# Fitting an antibody to a dinitrogenase iron-molybdenum cofactor biosynthesis domain

The starting design is an antibody Fv that lays its third heavy-chain loop, CDR-H3, along a strand of the target, a dinitrogenase iron-molybdenum cofactor biosynthesis domain-containing protein from Arcticibacter. All structures and binding effects here are computed, not measured.

Target: MIIGIAIQENVLYSRIHRQFGRCPWFAIYDSSSDELTYVKNAEQDSVKDAGLNVASMLIAEGVTKVVAGRFGILTADYLREQRVQMIIPLKDEMTLEGLLENINPARVSKQKL

Starting design: VH: QVQLVQSGAEVKKPGSSVKVSCKASGGTLRRSTISWVRQAPGQGLEWMGWIDLSNGETNYAQKFQGRVIITADESSNTAYMELNSLKSEDTAVYYCAKALGKEIIAGKVYILPWFRIWGQGTMVTVSS VL: DIVLTQTPLSLPVSLGDQASISCRSSQSLLGSDGNNYLHWYLQKPGQSPKLLIYKASNRFSGVPDRFSGSGSGTDFTLKISRVEAEDLGVYFCSQDSEYSRPTFGAGTKLELK

Co-folded model of the target and the binder:
Amino acid sequence: MIIGIAIQENVLYSRIHRQFGRCPWFAIYDSSSDELTYVKNAEQDSVKDAGLNVASMLIAEGVTKVVAGRFGILTADYLREQRVQMIIPLKDEMTLEGLLENINPARVSKQKL
Amino acid sequence: QVQLVQSGAEVKKPGSSVKVSCKASGGTLRRSTISWVRQAPGQGLEWMGWIDLSNGETNYAQKFQGRVIITADESSNTAYMELNSLKSEDTAVYYCAKALGKEIIAGKVYILPWFRIWGQGTMVTVSS
Amino acid sequence: DIVLTQTPLSLPVSLGDQASISCRSSQSLLGSDGNNYLHWYLQKPGQSPKLLIYKASNRFSGVPDRFSGSGSGTDFTLKISRVEAEDLGVYFCSQDSEYSRPTFGAGTKLELK
């Protein structure tokens, strides 16, 4: 499963960003490999179609689920048409690390120093 | 949870080659970056190179250029490091390690060798 | 390639002490994204290294909050507020800046007096 996550910063403690198309960064997480990729959002300041362009980019990366605080109507229609699940976190303070731990409970480190 | 399991210890003669395997379990190596790092007895860590399984690209430390070959077989979920023309100073523990991830900025890819997951290590002893 | 110089090479402590380890880089590790690409590892005897701090100041998942990293550019510090027995071992800094292939510091051995 590959999931695209709108985030504020390119670190694990980042908050999930409220706006899908206007976030500074995306995290692309592949749960099968536990691989995490940070992508700087080239569309953050686009005049129009930011959400659609981002959705298209994420779909090209194999993303089947996306996480953000909200999605624009046209973007949501496009994502639904492409069969990409939209997920809105229940908690405003959700972090990238917390979300990844929910997706893959084995990430909760049993590692002690 | 992804774990990296390496092949067993080896004893080699000078001038020969060694090929160490690094198999992932509990997940796939798909889209992963795998680095090889060695540590001579009582010494520090020395990065040897990496392979990016997303595109097959490799990058080698200058010290090992021409002697090291890093490969991967995604179908067997295994990465390999081959070191040729062995010398006694190549006696070390060899680790494979999975990077935390990548960063993409303006179309450029930066591989982040934040070695979150390490193999158990493979002792290679080179002696006459 | 970038040289990382750690000081001290040996740091004798009593349990409960504060410990401070320095890593100095031959070139700036500040990336174009504003992050410092310096990381800290702990290696206990007979074990593989474990990631503690990434991008100078971010604790990795499961790392106790008694560990903190700071610094920018060429000068970096790892601090342990209260040393515990499980913290003993060799600490390495590493870099993966865009200007160099990855390199490691020589290590700092944290040991009991």

The prefixes H: and L: mark the antibody's heavy and light chains, and unprefixed residues belong to the target. Numbering runs sequentially along each chain.

CDR-H3 forms backbone hydrogen bonds with the target's Leu36, Tyr38 and Lys40, while CDR-H1 meets Asp30, Ser32 and Ser33. The light chain touches the loop around Asn10 and Leu12, and its framework cradles Leu113.

## H:Ile104→Leu + L:Asn58→Gln

Problem: What do two conservative mutations in CDR-H3 and CDR-L2 do?

Solution: Predicted binding is reduced. H:Ile104 packs against target Thr37 and Val39 and pairs its backbone with Tyr38 and Lys40, whereas L:Asn58 only grazes Val11. The mutant has no reliable pose, and the effects of the two mutations cannot be separated.

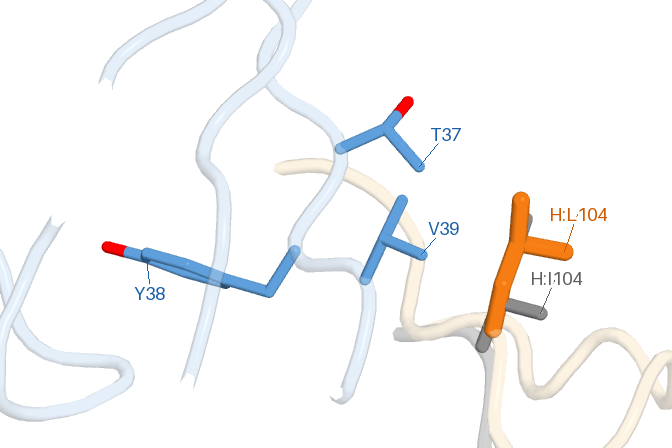
H:Ile104→Leu beside Thr37, Tyr38 and Val39, with the old side chain gray, the new one orange and target residues blue. These views use one predicted model apiece and draw its polar contacts as dashes; some don't hold up in repeat predictions, and the text doesn't count them.

## H:Lys102→Gln

Problem: Can a neutral, polar side chain stand in for this CDR-H3 lysine?

Solution: The mutation is predicted to weaken binding. H:Lys102 hydrogen-bonds to target Leu36 and Tyr38, backbone to backbone. Glutamine could do the same in principle, yet its placement is uncertain, so these contacts do not explain the loss.

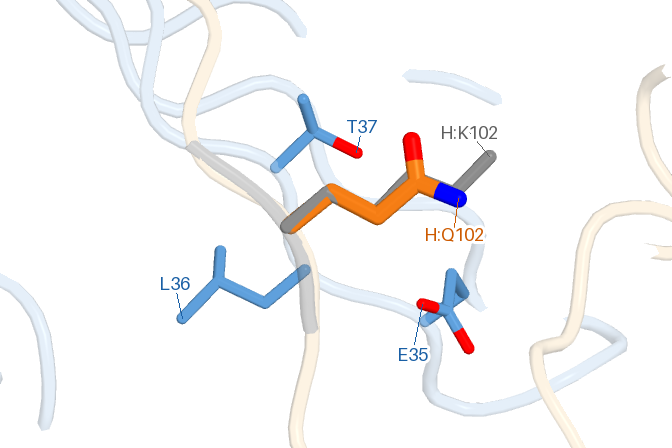
H:Lys102→Gln near target Glu35, Leu36 and Thr37.

## L:Arg59→Leu

Problem: How does trading charge for a hydrophobic group in CDR-L2 play out?

Solution: Predicted binding is essentially unchanged. Neither residue makes steady contact with the target, which probably explains the indifference. The starting design stays.

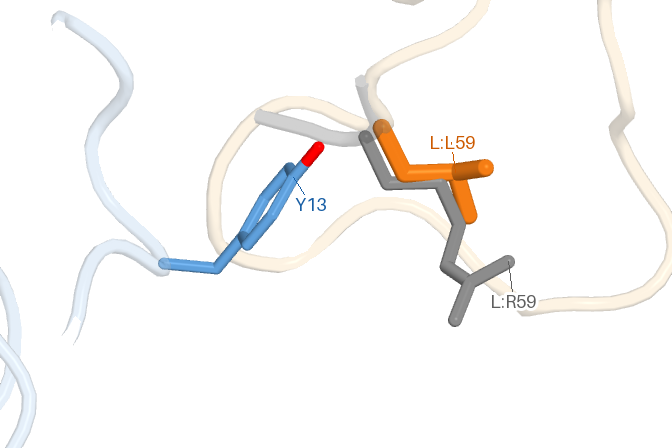
L:Arg59→Leu with target Tyr13.

## H:Arg30→Glu

Problem: What happens when a CDR-H1 charge is reversed?

Solution: Predicted affinity stays about level, and the mutation is not kept. Glutamate gives up the arginine's salt bridge to target Asp30 and hydrogen bond to Ser32, retaining only the backbone bond to Ser33. L:Tyr54 also stops packing on Leu12. Apparently the lost contacts contribute little on balance.

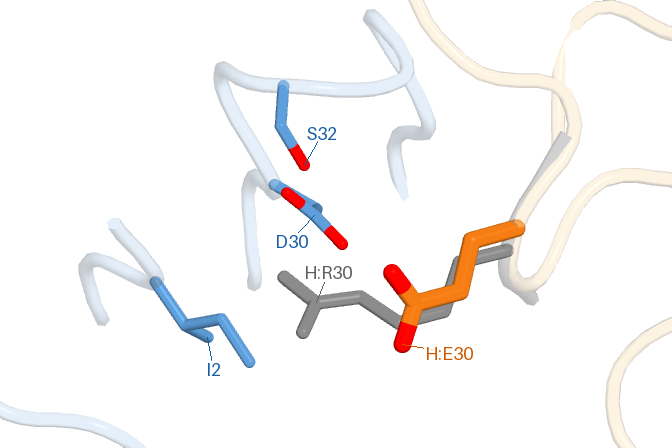
H:Arg30→Glu among target Ile2, Asp30 and Ser32.

## H:Lys102→Leu

Problem: Does a hydrophobic side chain suit this position?

Solution: Predicted affinity decreases sharply. The lysine's pairing with target Leu36 and Tyr38 gives way to a complex that cannot be placed with confidence. Leucine lacks both the charge and the reach of lysine, and either might matter.

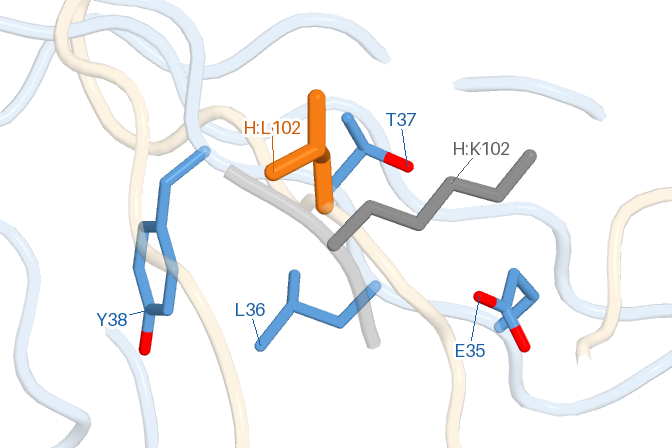
H:Lys102→Leu laid onto the earlier design's pose, with target Glu35, Leu36, Thr37 and Tyr38.

## H:Lys102→Tyr

Problem: How does an aromatic ring fare here?

Solution: It is expected to hurt badly. Again no dependable pose replaces the strand pairing. Glutamine, leucine and tyrosine all remove a positive charge near an acidic stretch of the target, which may be the common cause, although the lysine shows no salt bridge.

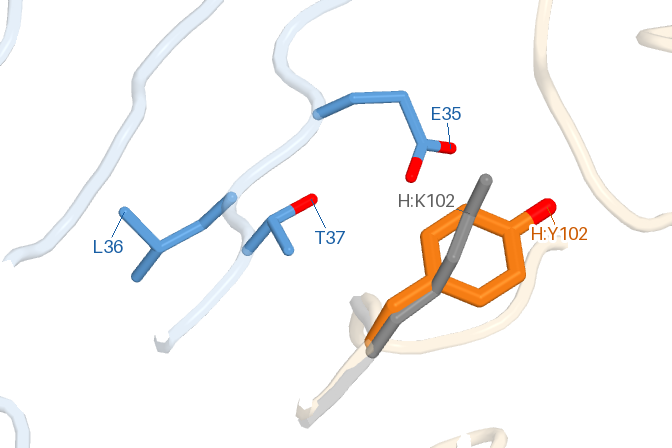
H:Lys102→Tyr near target Glu35, Leu36 and Thr37.

## H:Ile104→Arg + L:Leu29→Val

Problem: What comes of adding a charge to CDR-H3 while shortening a CDR-L1 side chain?

Solution: Predicted binding is improved, making this the best design so far. H:Arg104 keeps the backbone bonds to target Tyr38 and Lys40 and the packing on Val39. It loses the Thr37 contact but reaches Glu61, on a helix, to form a salt bridge. Elsewhere, H:Leu112 gains packing on Tyr38 and L:Tyr54 loses it on Leu12.

Neither L:Leu29 nor L:Val29 touches the target steadily. The salt bridge is a plausible explanation, but the gain belongs to the pair, and both mutations carry forward.

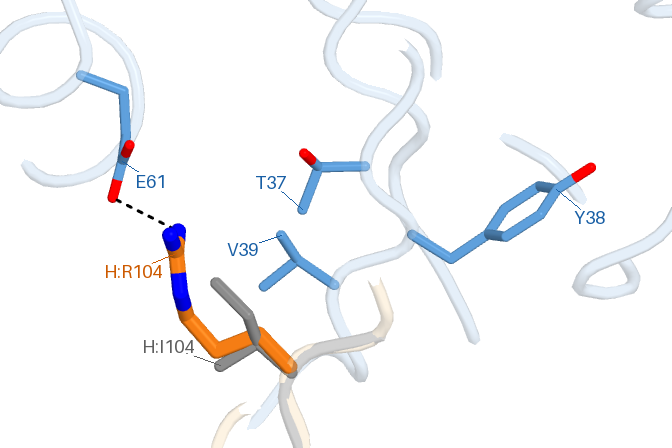
H:Ile104→Arg with target Thr37, Tyr38, Val39 and Glu61.

## H:Arg104→Leu

Problem: Can leucine take the new arginine's place?

Solution: This is expected to reduce affinity greatly. Leucine cannot form a salt bridge with target Glu61, and the pose becomes unreliable. Since uncharged isoleucine held a pose, side-chain shape probably matters too.

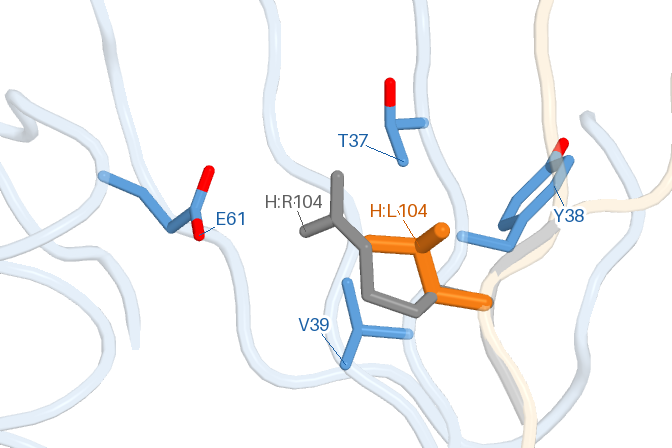
H:Arg104→Leu with target Thr37, Tyr38, Val39 and Glu61.

## H:Thr28→Ile + H:Arg104→Thr

Problem: What if both heavy-chain positions take beta-branched replacements?

Solution: Predicted binding is reduced by a wide margin. Beforehand, H:Thr28 pairs its backbone with target Ser32, and H:Arg104 links the strand to Glu61. Afterwards, the arrangement is uncertain. Threonine lacks arginine's reach and charge, but either mutation could be responsible.

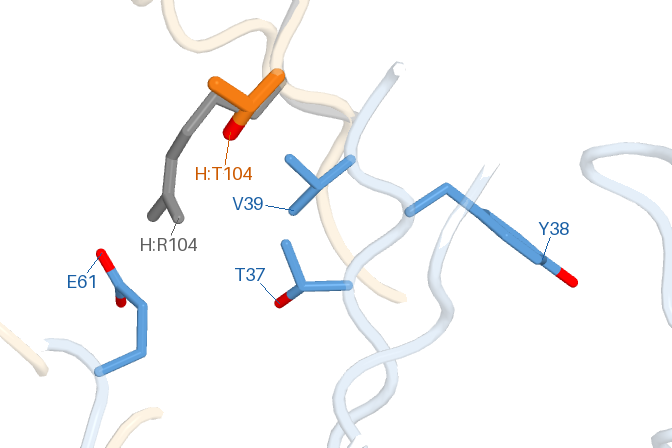
H:Arg104→Thr with target Thr37, Tyr38, Val39 and Glu61.

## H:Glu103→Asp

Problem: Does length matter when this CDR-H3 residue keeps its charge?

Solution: The mutation is predicted to weaken binding severely. H:Glu103 hydrogen-bonds to target Asn10 and packs against Tyr38, while the aspartate mutant finds no convincing pose. One methylene shorter, aspartate may be unable to serve both partners.

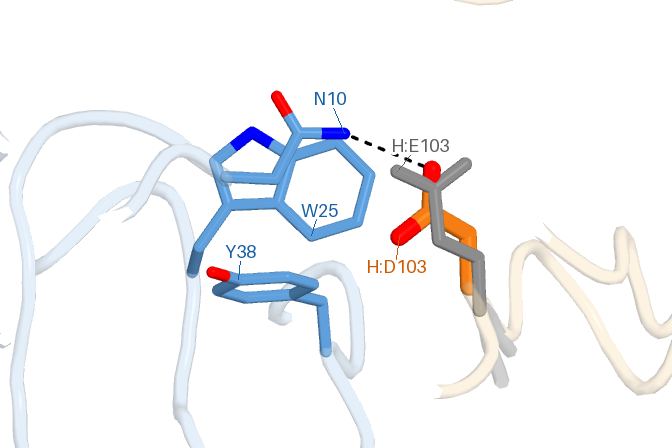
H:Glu103→Asp among target Asn10, Trp25 and Tyr38.

## H:Leu100→Phe

Problem: What does a larger hydrophobic side chain do at this CDR-H3 position?

Solution: Predicted affinity increases substantially, and the mutant becomes the best design so far. Leucine merely brushes target Asp34, Glu35 and Leu36, whereas phenylalanine packs against Leu12, Leu36 and Tyr38. Its broad ring seems to cover a hydrophobic patch that leucine left underused. H:Glu103 also shifts its packing from Tyr38 to Trp25, and L:Tyr54 packs on Leu12 again.

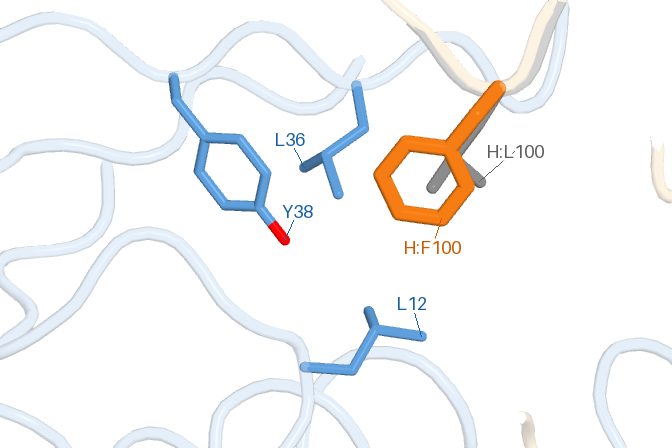
H:Leu100→Phe with target Leu12, Leu36 and Tyr38.

## H:Thr28→Ser + H:Ser32→Gly

Problem: How does the design respond to two smaller residues in CDR-H1?

Solution: Together they are expected to hurt. H:Ser28 keeps the backbone bond to target Ser32. H:Gly32 still skims Glu35 but loses serine's faint contact with Ser33. So small a difference hardly explains the result, though a more flexible loop might.

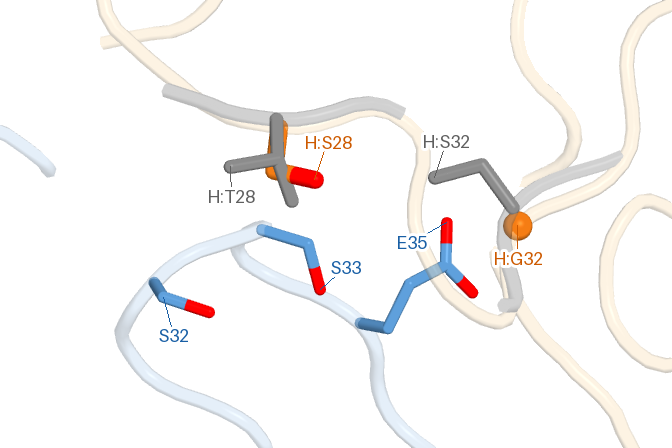
H:Thr28→Ser + H:Ser32→Gly near target Ser32, Ser33 and Glu35.

## H:Arg104→Gln

Problem: Is a long, neutral, polar side chain equivalent to arginine here?

Solution: Predicted affinity decreases. Glutamine preserves the backbone bonds to target Tyr38 and Lys40 and the packing on Val39, but the Glu61 salt bridge is gone. With the other contacts intact, this is good evidence that the charge pair contributes.

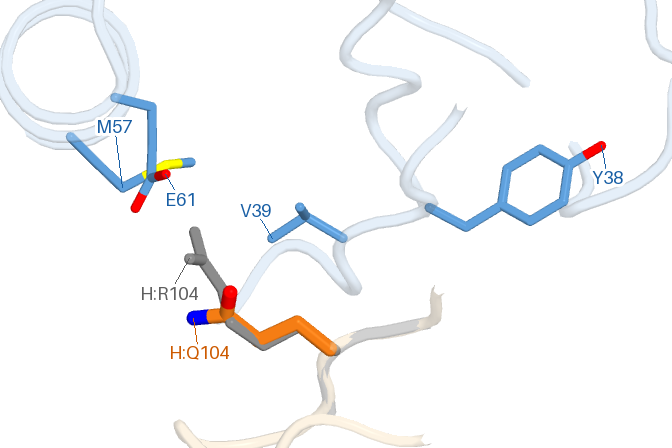
H:Arg104→Gln with target Tyr38, Val39, Met57 and Glu61.

## L:Ser100→Gly

Problem: What follows from removing a side chain in CDR-L3?

Solution: The mutation is expected to enhance affinity, and it is kept. Neither residue contacts the target steadily. Meanwhile, L:Tyr54 loses its hydrogen bond and packing with Leu12, and L:Asn58 loses a hydrogen bond to Tyr13. The contacts do not account for the gain.

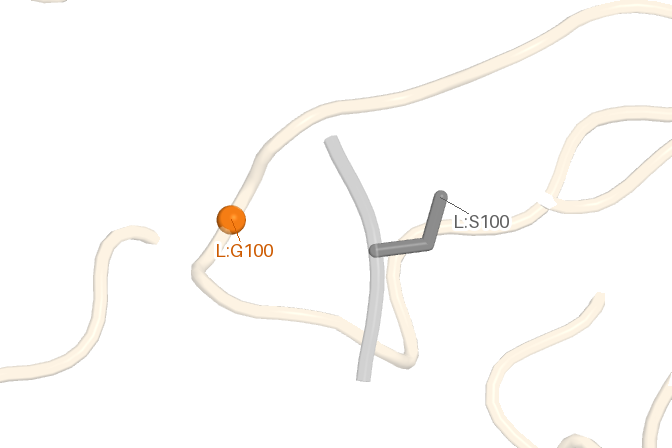
L:Ser100→Gly with the old binder laid onto the new pose and no target residue close enough to draw.

## The final design

The best design overall carries H:Leu100→Phe + H:Ile104→Arg + L:Leu29→Val + L:Ser100→Gly. Its predicted binding is much improved over the start, and its interface is modelled with confidence.

Final sequence: VH: QVQLVQSGAEVKKPGSSVKVSCKASGGTLRRSTISWVRQAPGQGLEWMGWIDLSNGETNYAQKFQGRVIITADESSNTAYMELNSLKSEDTAVYYCAKAFGKERIAGKVYILPWFRIWGQGTMVTVSS VL: DIVLTQTPLSLPVSLGDQASISCRSSQSVLGSDGNNYLHWYLQKPGQSPKLLIYKASNRFSGVPDRFSGSGSGTDFTLKISRVEAEDLGVYFCSQDSEYGRPTFGAGTKLELK

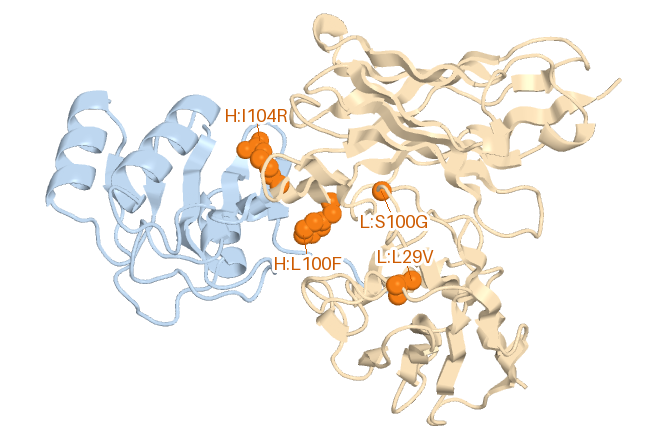
The whole final complex, with the target pale blue, the binder pale orange and side chains that differ from the start as orange spheres.

## What this target wants from a binder

The predictions favor a CDR-H3 that pairs with the target backbone at Leu36, Tyr38 and Lys40 and carries well-matched side chains. That means an aromatic H:Phe100 against Leu12, Leu36 and Tyr38, a long, basic H:Lys102 along the strand, a full-length H:Glu103 reaching Asn10, and H:Arg104 lying across Val39 to meet Glu61.

Salt bridges from H:Lys98 to Glu35 and H:Arg116 to Asp34 persist, as does the light-chain packing around Leu113, but their importance is untested. H:Arg30 and L:Arg59 each tolerate the one replacement tried.

The predictions argue against neutralizing H:Lys102 or H:Arg104, shortening H:Glu103, or shrinking H:Thr28 and H:Ser32 together. Along this strand, even residues that bond mainly through their backbone appear to need a particular side chain.